User: What surface of this Lachnospiraceae histidine kinase does the 74-residue minibinder cover?

Target: MLNTTDSQKLKVLAKQNPEIQILIEKLMKEYEFILSKMSHEIRNPLTLVYSSLQLMEAQHPQLTKIQHWSDTLEDVKYICGLLDELSSYNHGEHLNLSVFPFSVFLRHIALSFALSLEQTNIQFCSEIADNLPDLIGDQRKLQEVLLNLLQNAKDAITENGLIRLKVFCNDHHVIVEITDDGCGLTSEQIPTIFSPFTSYKTNGTGLGLAICKRIIDSHRGTLTVSSKPGSGATFTVSLPL

Starting binder: GISFFDLLKRLFKNERFQRALERLAELFLRLFDDDDDDDDDDDELKNLKENFKAFFKLVFKYFKFFFGDDFDDD

A model of the two together, with the target as the first chain:
């Protein structure tokens, strides 16, 4: 494929010539299709292998005594999930837009999250403005973003803590702030937190925040973070009205 | 943001992905002996063997796609 220097030259030429820009867009679409097909092709036989191994274990429990049997099944399950998330990442730019009552959407998410915290020592406070307008967006993908950000806040808290959801608007944007008082982020983590495969958690794929960033960017919004170590973090989503 | 191509490239270098490949290869060798015993396998074991082979063939195909120049030169 093109090296970095050739890619930069091509971008300059595309800005100067609409015909070159159209050809580049067609080439990129074909390339993305091939790459999307690749993940699906790998996932299919792996899923069948995983299912067959699970069935064999149920029929022959002594197989769990094979060295690394359980670890291998866990790793295969992890890879299947990772390939599914890669498909979500690739499709994060394709929105199914609709108009929906944003306040109702937010209250359902807040209630669901509050229920998930019942057996924890984590307090949850929501401050959702009363006069939010209807939003044009992909309701399902925005739900994925907010639940991911809320789960990230939960994972940042060890035993006791507070998570705050604050939502307000101005004439041009709706702002969703998710604040935790957990472990926070170092100055070195902040520039890379939205990059793929940068999870600092043992069971994370490292794709969740990258997927969120892609979905918000596709809505022409912004997703940012502000944090200091030991002082928690605030993730801010800004969506245009 | 990082391109989908670069994302897939990082997948093949991911430590847990590589470990899973190694463990799956070891499991394949433990479950399936020499090719001479294919006529004794039931249909479920034949399907499992074929799906293992399909998986590894596709992984090697796409690994070569992303890193083929490095292999050929080295």
């Amino acid at each position: 494929m093109l090296n970095t220097t050739d890619s930069q030259k091509l971008k300059v030429l595309a800005k100067q010539n609409p015909e070159i820009q159209i050809l580049i867009e067609k080439l990129m679409k074909e390339y993305e299709f091939i790459l999307s097909k690749m993940s699906h092709e790998i996932r299919n036989p792996l899923t069948l292998v995983y299912s067959s191994l699970q069935l064999m274990e149920a029929q022959h429990p002594q197989l769990t005594k094979i060295q690394h049997w359980s670890d291998t099944l866990e790793d295969v399950k992890y890879i299947c999930g990772l390939l599914d998330e890669l498909s979500s990442y690739n499709h994060g730019e394709h929105l199914n837009l609709s108009v929906f009552p944003f306040s109702v959407f937010l209250r359902h998410i807040a209630l669901s999250f509050a229920l998930s915290l019942e057996q924890t020592n984590i307090q949850f406070c929501s401050e959702i403005a009363d006069n939010l307008p209807d939003l044009i967006g992909d309701q399902r993908k925005l739900q994925e973003v907010l639940l991911n950000l809320l789960q990230n806040a939960k994972d940042a808290i060890t035993e006791n803590g507070l998570i705050r959801l604050k939502v307000f608007c101005n004439d041009h944007h709706v702002i969703v702030e998710i604040t935790d008082d957990g472990c926070g982020l170092t100055s070195e983590q902040i520039p890379t937190i939205f990059s793929p495969f940068t999870s600092y958690k043992t069971n994370g794929t490292g794709l969740g925040l990258a997927i969120c960033k892609r979905i918000i960017d596709s809505h022409r919004g912004t997703l940012t973070v502000s944090s200091k170590p030991g002082s928690g973090a605030t993730f801010t989503v800004s969506l245009p009205l | 943001g990082i391109s989908f191509f670069d994302l897939l490239k990082r997948l093949f270098k991911n430590e847990r992905f590589q470990r899973a490949l190694e463990r799956l290869a070891e499991l394949f060798l433990r479950l399936f002996d020499d090719d001479d015993d294919d006529d004794d396998d039931d249909d479920e074991l034949k399907n499992l063997k074929e799906n293992f082979k399909a998986f590894f063939k596709l992984v090697f195909k796409y690994f070569k796609f992303f890193f083929g120049d490095d292999f050929d030169d080295d």

Reply: Its three helices cover a mostly hydrophobic, helical surface that includes target Leu35, Met38, Ile42, Ile79 and Leu86, along with acidic Glu41 and Asp75 and a loop bearing Pro196 and Phe197. All structures and binding outcomes here are predictions, with no measurements behind them.

User: What happens if binder leucine 7 goes to valine, leucine 11 to methionine and glutamate 26 to leucine?

Reply: Leu7 touches target Leu86, Tyr89, Leu207 and that loop, Leu11 meets target Leu82 and Phe197, and Glu26 has no steady partner. This mutant is a better predicted binder and becomes the working design. Val7 gives up target Leu86 and Leu207, Met11 picks up Leu86, and Leu26 reaches target His68. Flexible methionine may compensate for the shorter valine, but no substitution can be credited alone.

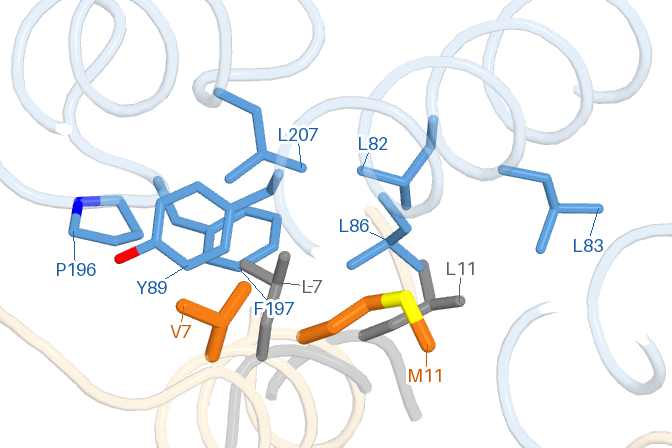
Leucine 7 to valine and leucine 11 to methionine, old side chains gray and new orange, with target residues including Leu86 and Phe197 in blue. Only one of the repeated predictions is pictured each time, with dashes for its possible hydrogen bonds; a bond that most other predictions lack is treated as absent in the text.

User: What about methionine 11 to leucine with tyrosine 62 to arginine?

Reply: Met11 contacts target Leu82, Leu86 and Phe197; Tyr62 lies against target Met38 and Ile42 and hydrogen-bonds to Glu41. The result is a far poorer predicted binder. Leu11 loses target Leu86, while Arg62 forms a salt bridge with Glu41 that may not repay the lost aromatic packing.

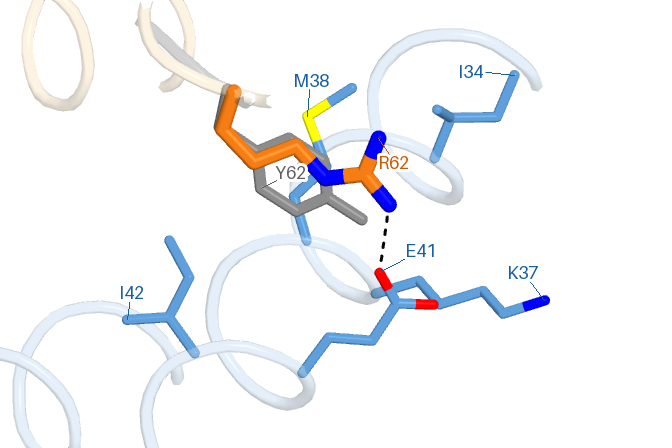
Tyrosine 62 to arginine, beside target Met38, Glu41 and Ile42.

User: And phenylalanine 4 to leucine, arginine 30 to alanine and leucine 58 to arginine?

Reply: On the target, Phe4 touches Leu35, Leu86 and Asn90; Arg30 meets Ile66 and Gln67; Leu58 covers Glu41, Ile42 and Pro45. Predicted binding is about the same, so the working design stands. Leu4 trades target Leu86 for Tyr89, Ala30 loses contact, and Arg58 hydrogen-bonds to target Glu41's backbone, perhaps balancing the losses.

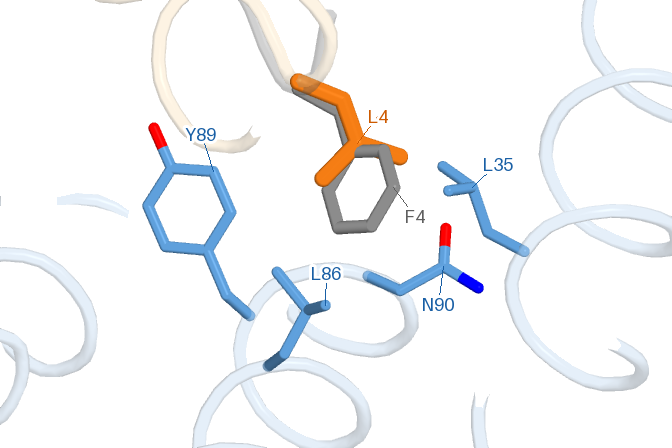
Phenylalanine 4 to leucine, near target Leu35, Leu86 and Tyr89.

User: How about alanine 20 to leucine and glutamate 44 to aspartate?

Reply: Ala20 sits against target Asp75 and Ile79, while Glu44 grazes target Leu55 and Gln59. This is a poorer predicted binder. Leu20 adds target Val76, but its helix loses contacts with target His68, Asp71 and Thr202, suggesting that the bulk displaces it. Asp44 stays peripheral.

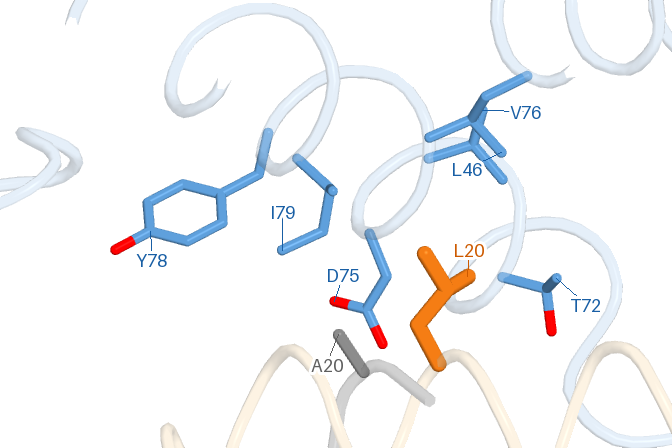
Alanine 20 to leucine, facing target Asp75, Val76 and Ile79.

User: Leucine 26 to phenylalanine, leucine 45 to proline and aspartate 69 to glutamate?

Reply: Leu26 touches target His68, Leu45 touches target Met56, and Asp69 has no lasting contact. Predicted binding hardly changes. None of the replacements engages the target steadily, so those two contacts seem dispensable.

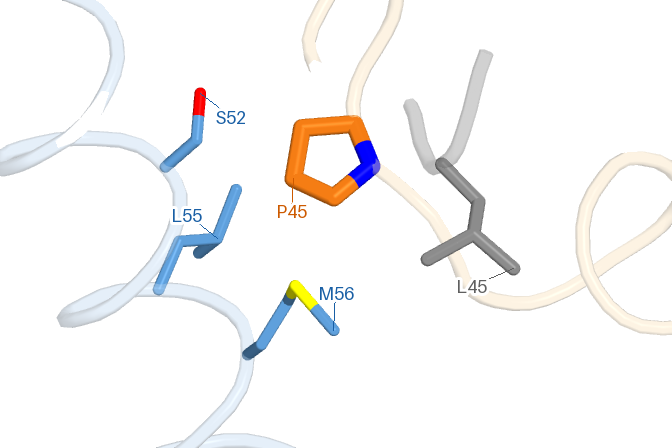
Leucine 45 to proline near target Met56, with the old binder overlaid on the new pose.

User: What of alanine 20 to valine, arginine 23 to methionine and tyrosine 62 to arginine?

Reply: Ala20 faces target Asp75 and Ile79, Arg23 pairs with target Asp71 and Asp75, and Tyr62 hydrogen-bonds to target Glu41. The mutant is a much poorer predicted binder. Val20 keeps alanine's partners, Met23 forfeits both salt bridges, and Arg62 again pairs with Glu41. Two large setbacks share Arg62, which makes it suspect without isolating it.

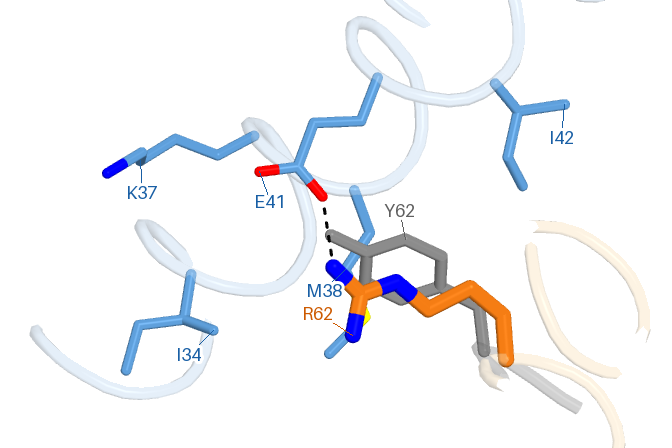
Tyrosine 62 to arginine, with target Met38, Glu41 and Ile42.

User: Aspartate 40 to isoleucine and aspartate 41 to glutamate?

Reply: Both lie in a binder loop without steady target contacts. The prediction is essentially unchanged. The new residues find no partners either, which probably explains it.

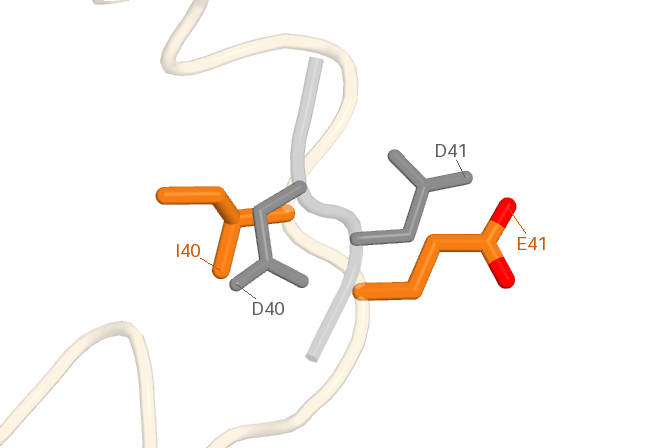
Aspartate 40 to isoleucine and aspartate 41 to glutamate, with no target residue close enough to draw.

User: Suppose arginine 10 goes to methionine, leucine 31 to aspartate and phenylalanine 52 to methionine?

Reply: They touch target Phe197, Trp69 and Val49, respectively. This gives a comparable predicted binder. Met10 covers target Pro196 and Phe197, Met52 retains Val49, and Asp31 disengages. Methionine apparently supplies enough nonpolar surface at both sites.

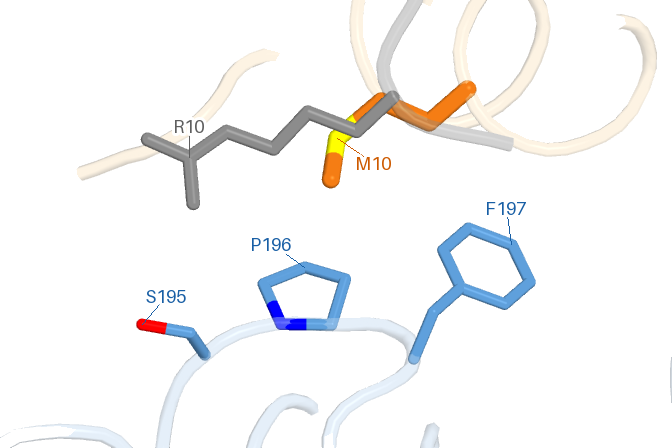
Arginine 10 to methionine, beside target Pro196 and Phe197.

User: And alanine 20 to histidine with tyrosine 62 to aspartate?

Reply: Ala20 rests on target Asp75 and Ile79, and Tyr62 on target Met38, Glu41 and Ile42. The pair makes a far poorer predicted binder. His20 gains a hydrogen bond to target Asp75, but Asp62 keeps only Met38. Crowding at position 20 and repulsion from target Glu41 could both contribute.

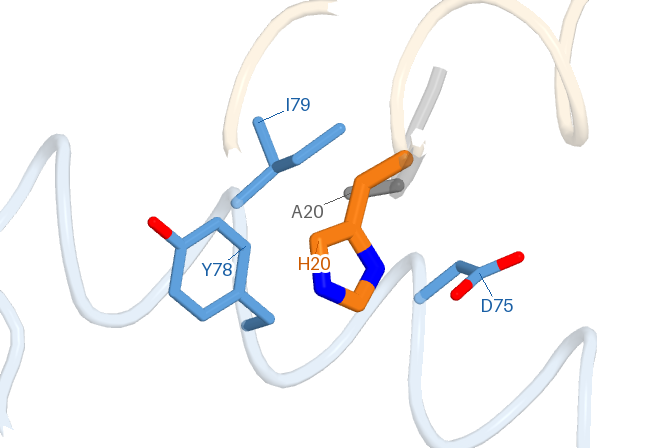
Alanine 20 to histidine, near target Asp75, Tyr78 and Ile79.

User: Leucine 27 to aspartate and arginine 30 to glutamine?

Reply: Leu27 nestles among target Leu53, His68, Trp69 and Thr72; Arg30 meets target Ile66 and Gln67. Predicted binding stays about level. Gln30 loses contact, while Asp27 hydrogen-bonds to target His68 and Thr72, possibly making up for lost packing.

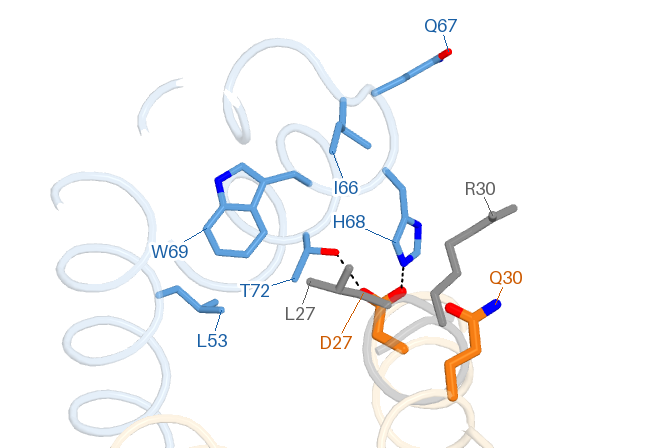
Leucine 27 to aspartate and arginine 30 to glutamine, around target Gln67, His68 and Thr72.

User: What about phenylalanine 5 to tyrosine and leucine 24 to isoleucine?

Reply: In the working design, Phe5 touches only target Met1, and Leu24 only target Thr72. This is a better predicted binder, and both substitutions carry forward. Tyr5 adds target Tyr31 and Leu35, and Ile24 adds target Asp75 and Val76. Either may fit its helical patch more closely, though their contributions cannot be separated.

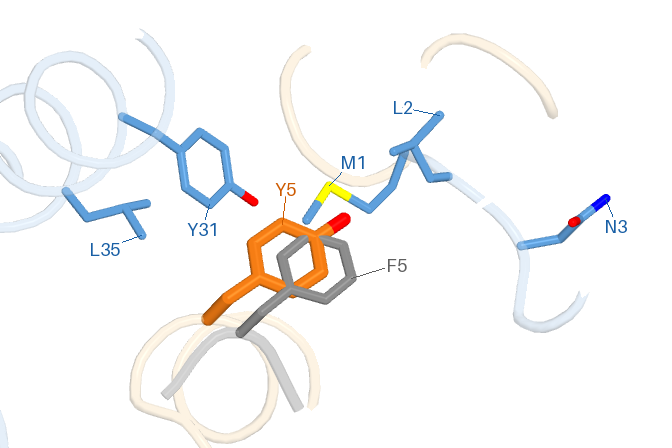
Phenylalanine 5 to tyrosine, with target Met1, Tyr31 and Leu35.

User: Leucine 8 to methionine, asparagine 14 to aspartate and phenylalanine 52 to methionine?

Reply: Leu8 contacts target Leu35, Met38 and Leu86, Asn14 skims target Tyr78 and Phe197, and Phe52 meets target Val49. Predicted binding is similar to the new working design's. Met8 drops Leu35, Asp14 settles against Phe197, and Met52 holds Val49, apparently an even exchange.

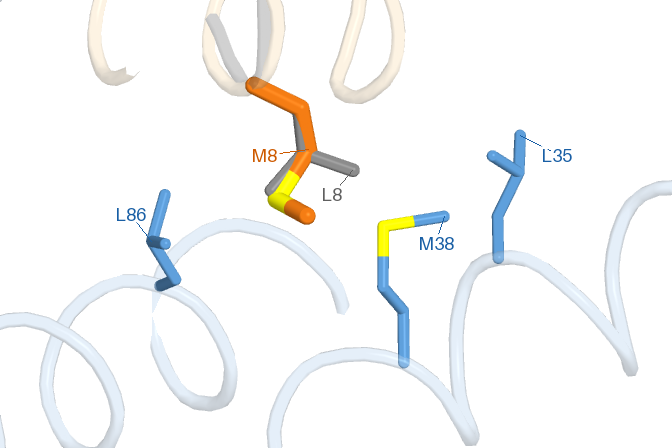
Leucine 8 to methionine, among target Leu35, Met38 and Leu86.

User: How about tyrosine 5 to tryptophan, leucine 27 to tyrosine and phenylalanine 65 to methionine?

Reply: Tyr5 and Phe65 share target Tyr31 and Leu35, while Leu27 occupies the patch around target Trp69. A poorer predicted binder results. Trp5 loses target Met1, Tyr27 retains only target Thr72, and Met65 disengages. The larger rings may fit badly, or Phe65's packing may be missed.

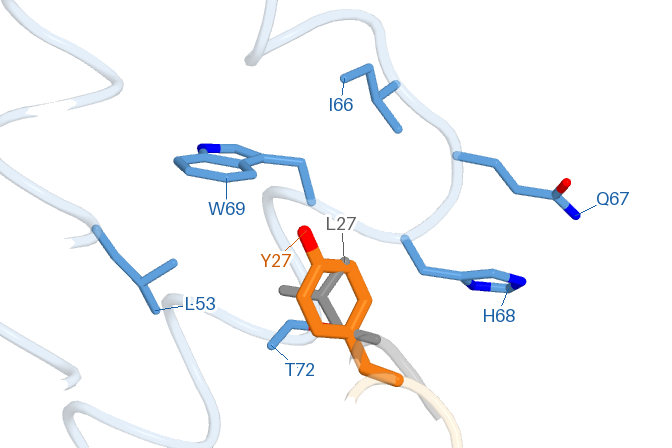
Leucine 27 to tyrosine, near target Leu53, Trp69 and Thr72.

User: Phenylalanine 4 to leucine, leucine 8 to methionine and glutamate 44 to leucine?

Reply: Phe4 and Leu8 both touch target Leu35 and Leu86; Glu44 brushes target Ser52 and Leu55. There is little change in predicted binding. Met8 keeps leucine's partners, Leu4 loses Leu86, and Leu44 lies against target Ser52, Leu55 and Met56, so gain and loss might cancel or both be minor.

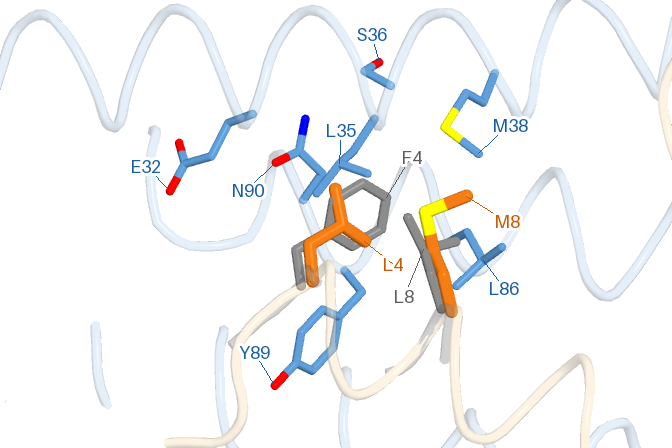
Phenylalanine 4 to leucine and leucine 8 to methionine, beside target Leu35, Met38 and Leu86.

User: And arginine 10 to methionine with glutamate 44 to leucine?

Reply: Arg10 touches target Phe197 and hydrogen-bonds to Pro196's backbone, while Glu44 is at the rim. The mutant is an equivalent predicted binder. Met10 replaces that bond with packing, and Leu44 makes the same new contacts, again without evident benefit.

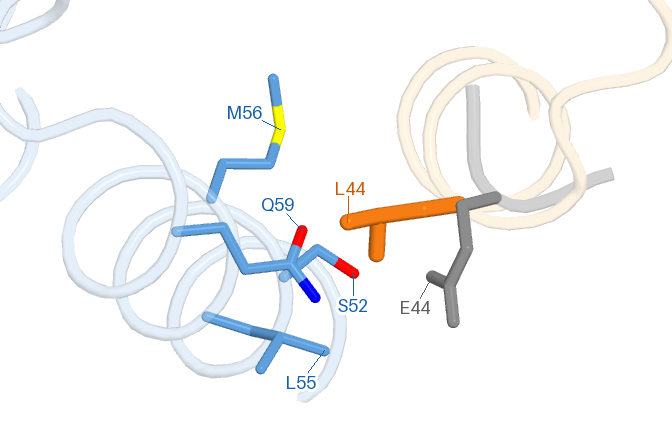
Glutamate 44 to leucine, facing target Ser52, Leu55 and Met56.

User: What of arginine 16 to aspartate, leucine 48 to glutamine and phenylalanine 66 to tyrosine?

Reply: Arg16 touches target Tyr78 and hydrogen-bonds to Gly204's backbone, Leu48 covers target Val49, Ser52, Leu53 and Met56, and Phe66 meets target Leu35. This is a much poorer predicted binder. Asp16 loses the hydrogen bond, Gln48 loses Val49 and Leu53, and Tyr66 adds target Ile34. Plausible causes are an acid near target Asp75 and a polar amide on a hydrophobic patch.

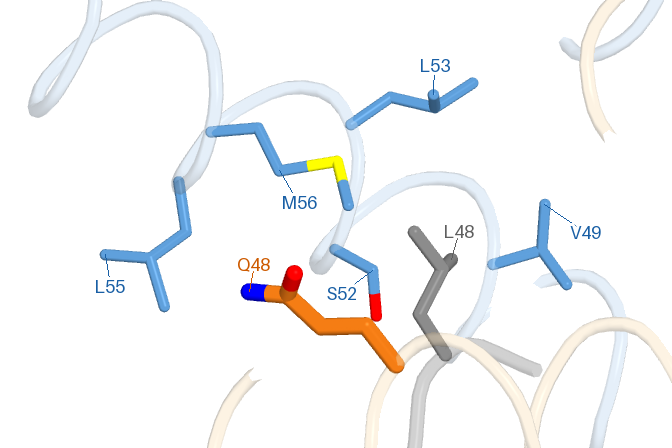
Leucine 48 to glutamine, near target Val49, Leu53 and Met56.

User: Which design is best overall, and what does this target want?

Reply: The best predicted binder carries leucine 7 to valine, leucine 11 to methionine, glutamate 26 to leucine, phenylalanine 5 to tyrosine and leucine 24 to isoleucine.

Final binder: GISFYDVLKRMFKNERFQRALERIALLFLRLFDDDDDDDDDDDELKNLKENFKAFFKLVFKYFKFFFGDDFDDD

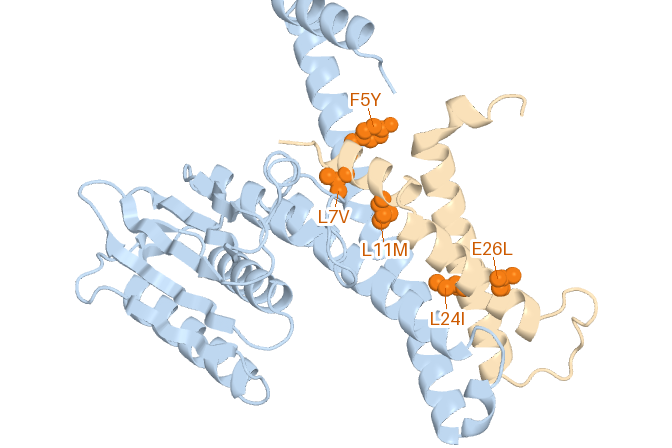
The final complex, target pale blue and binder pale orange, with side chains changed from the start as orange spheres.

The predictions favor well-fitted hydrophobic side chains on all three binder helices: Tyr5 and Phe65 by target Tyr31 and Leu35, Val7 and Met11 by target Phe197, Ile24 by target Val76, and Leu48 by target Val49 and Leu53. They also favor a small Ala20, an aromatic Tyr62 bonded to target Glu41, Arg16 reaching the target backbone, and Arg23 paired with target Asp71 and Asp75.

Binder positions 10, 30, 40, 41, 44 and 52 appear tolerant. The predictions argue against bulk at 20, charge at 62, an acid at 16, glutamine at 48 and oversized rings at 5 and 27, though each warning rests on substitutions made in combination.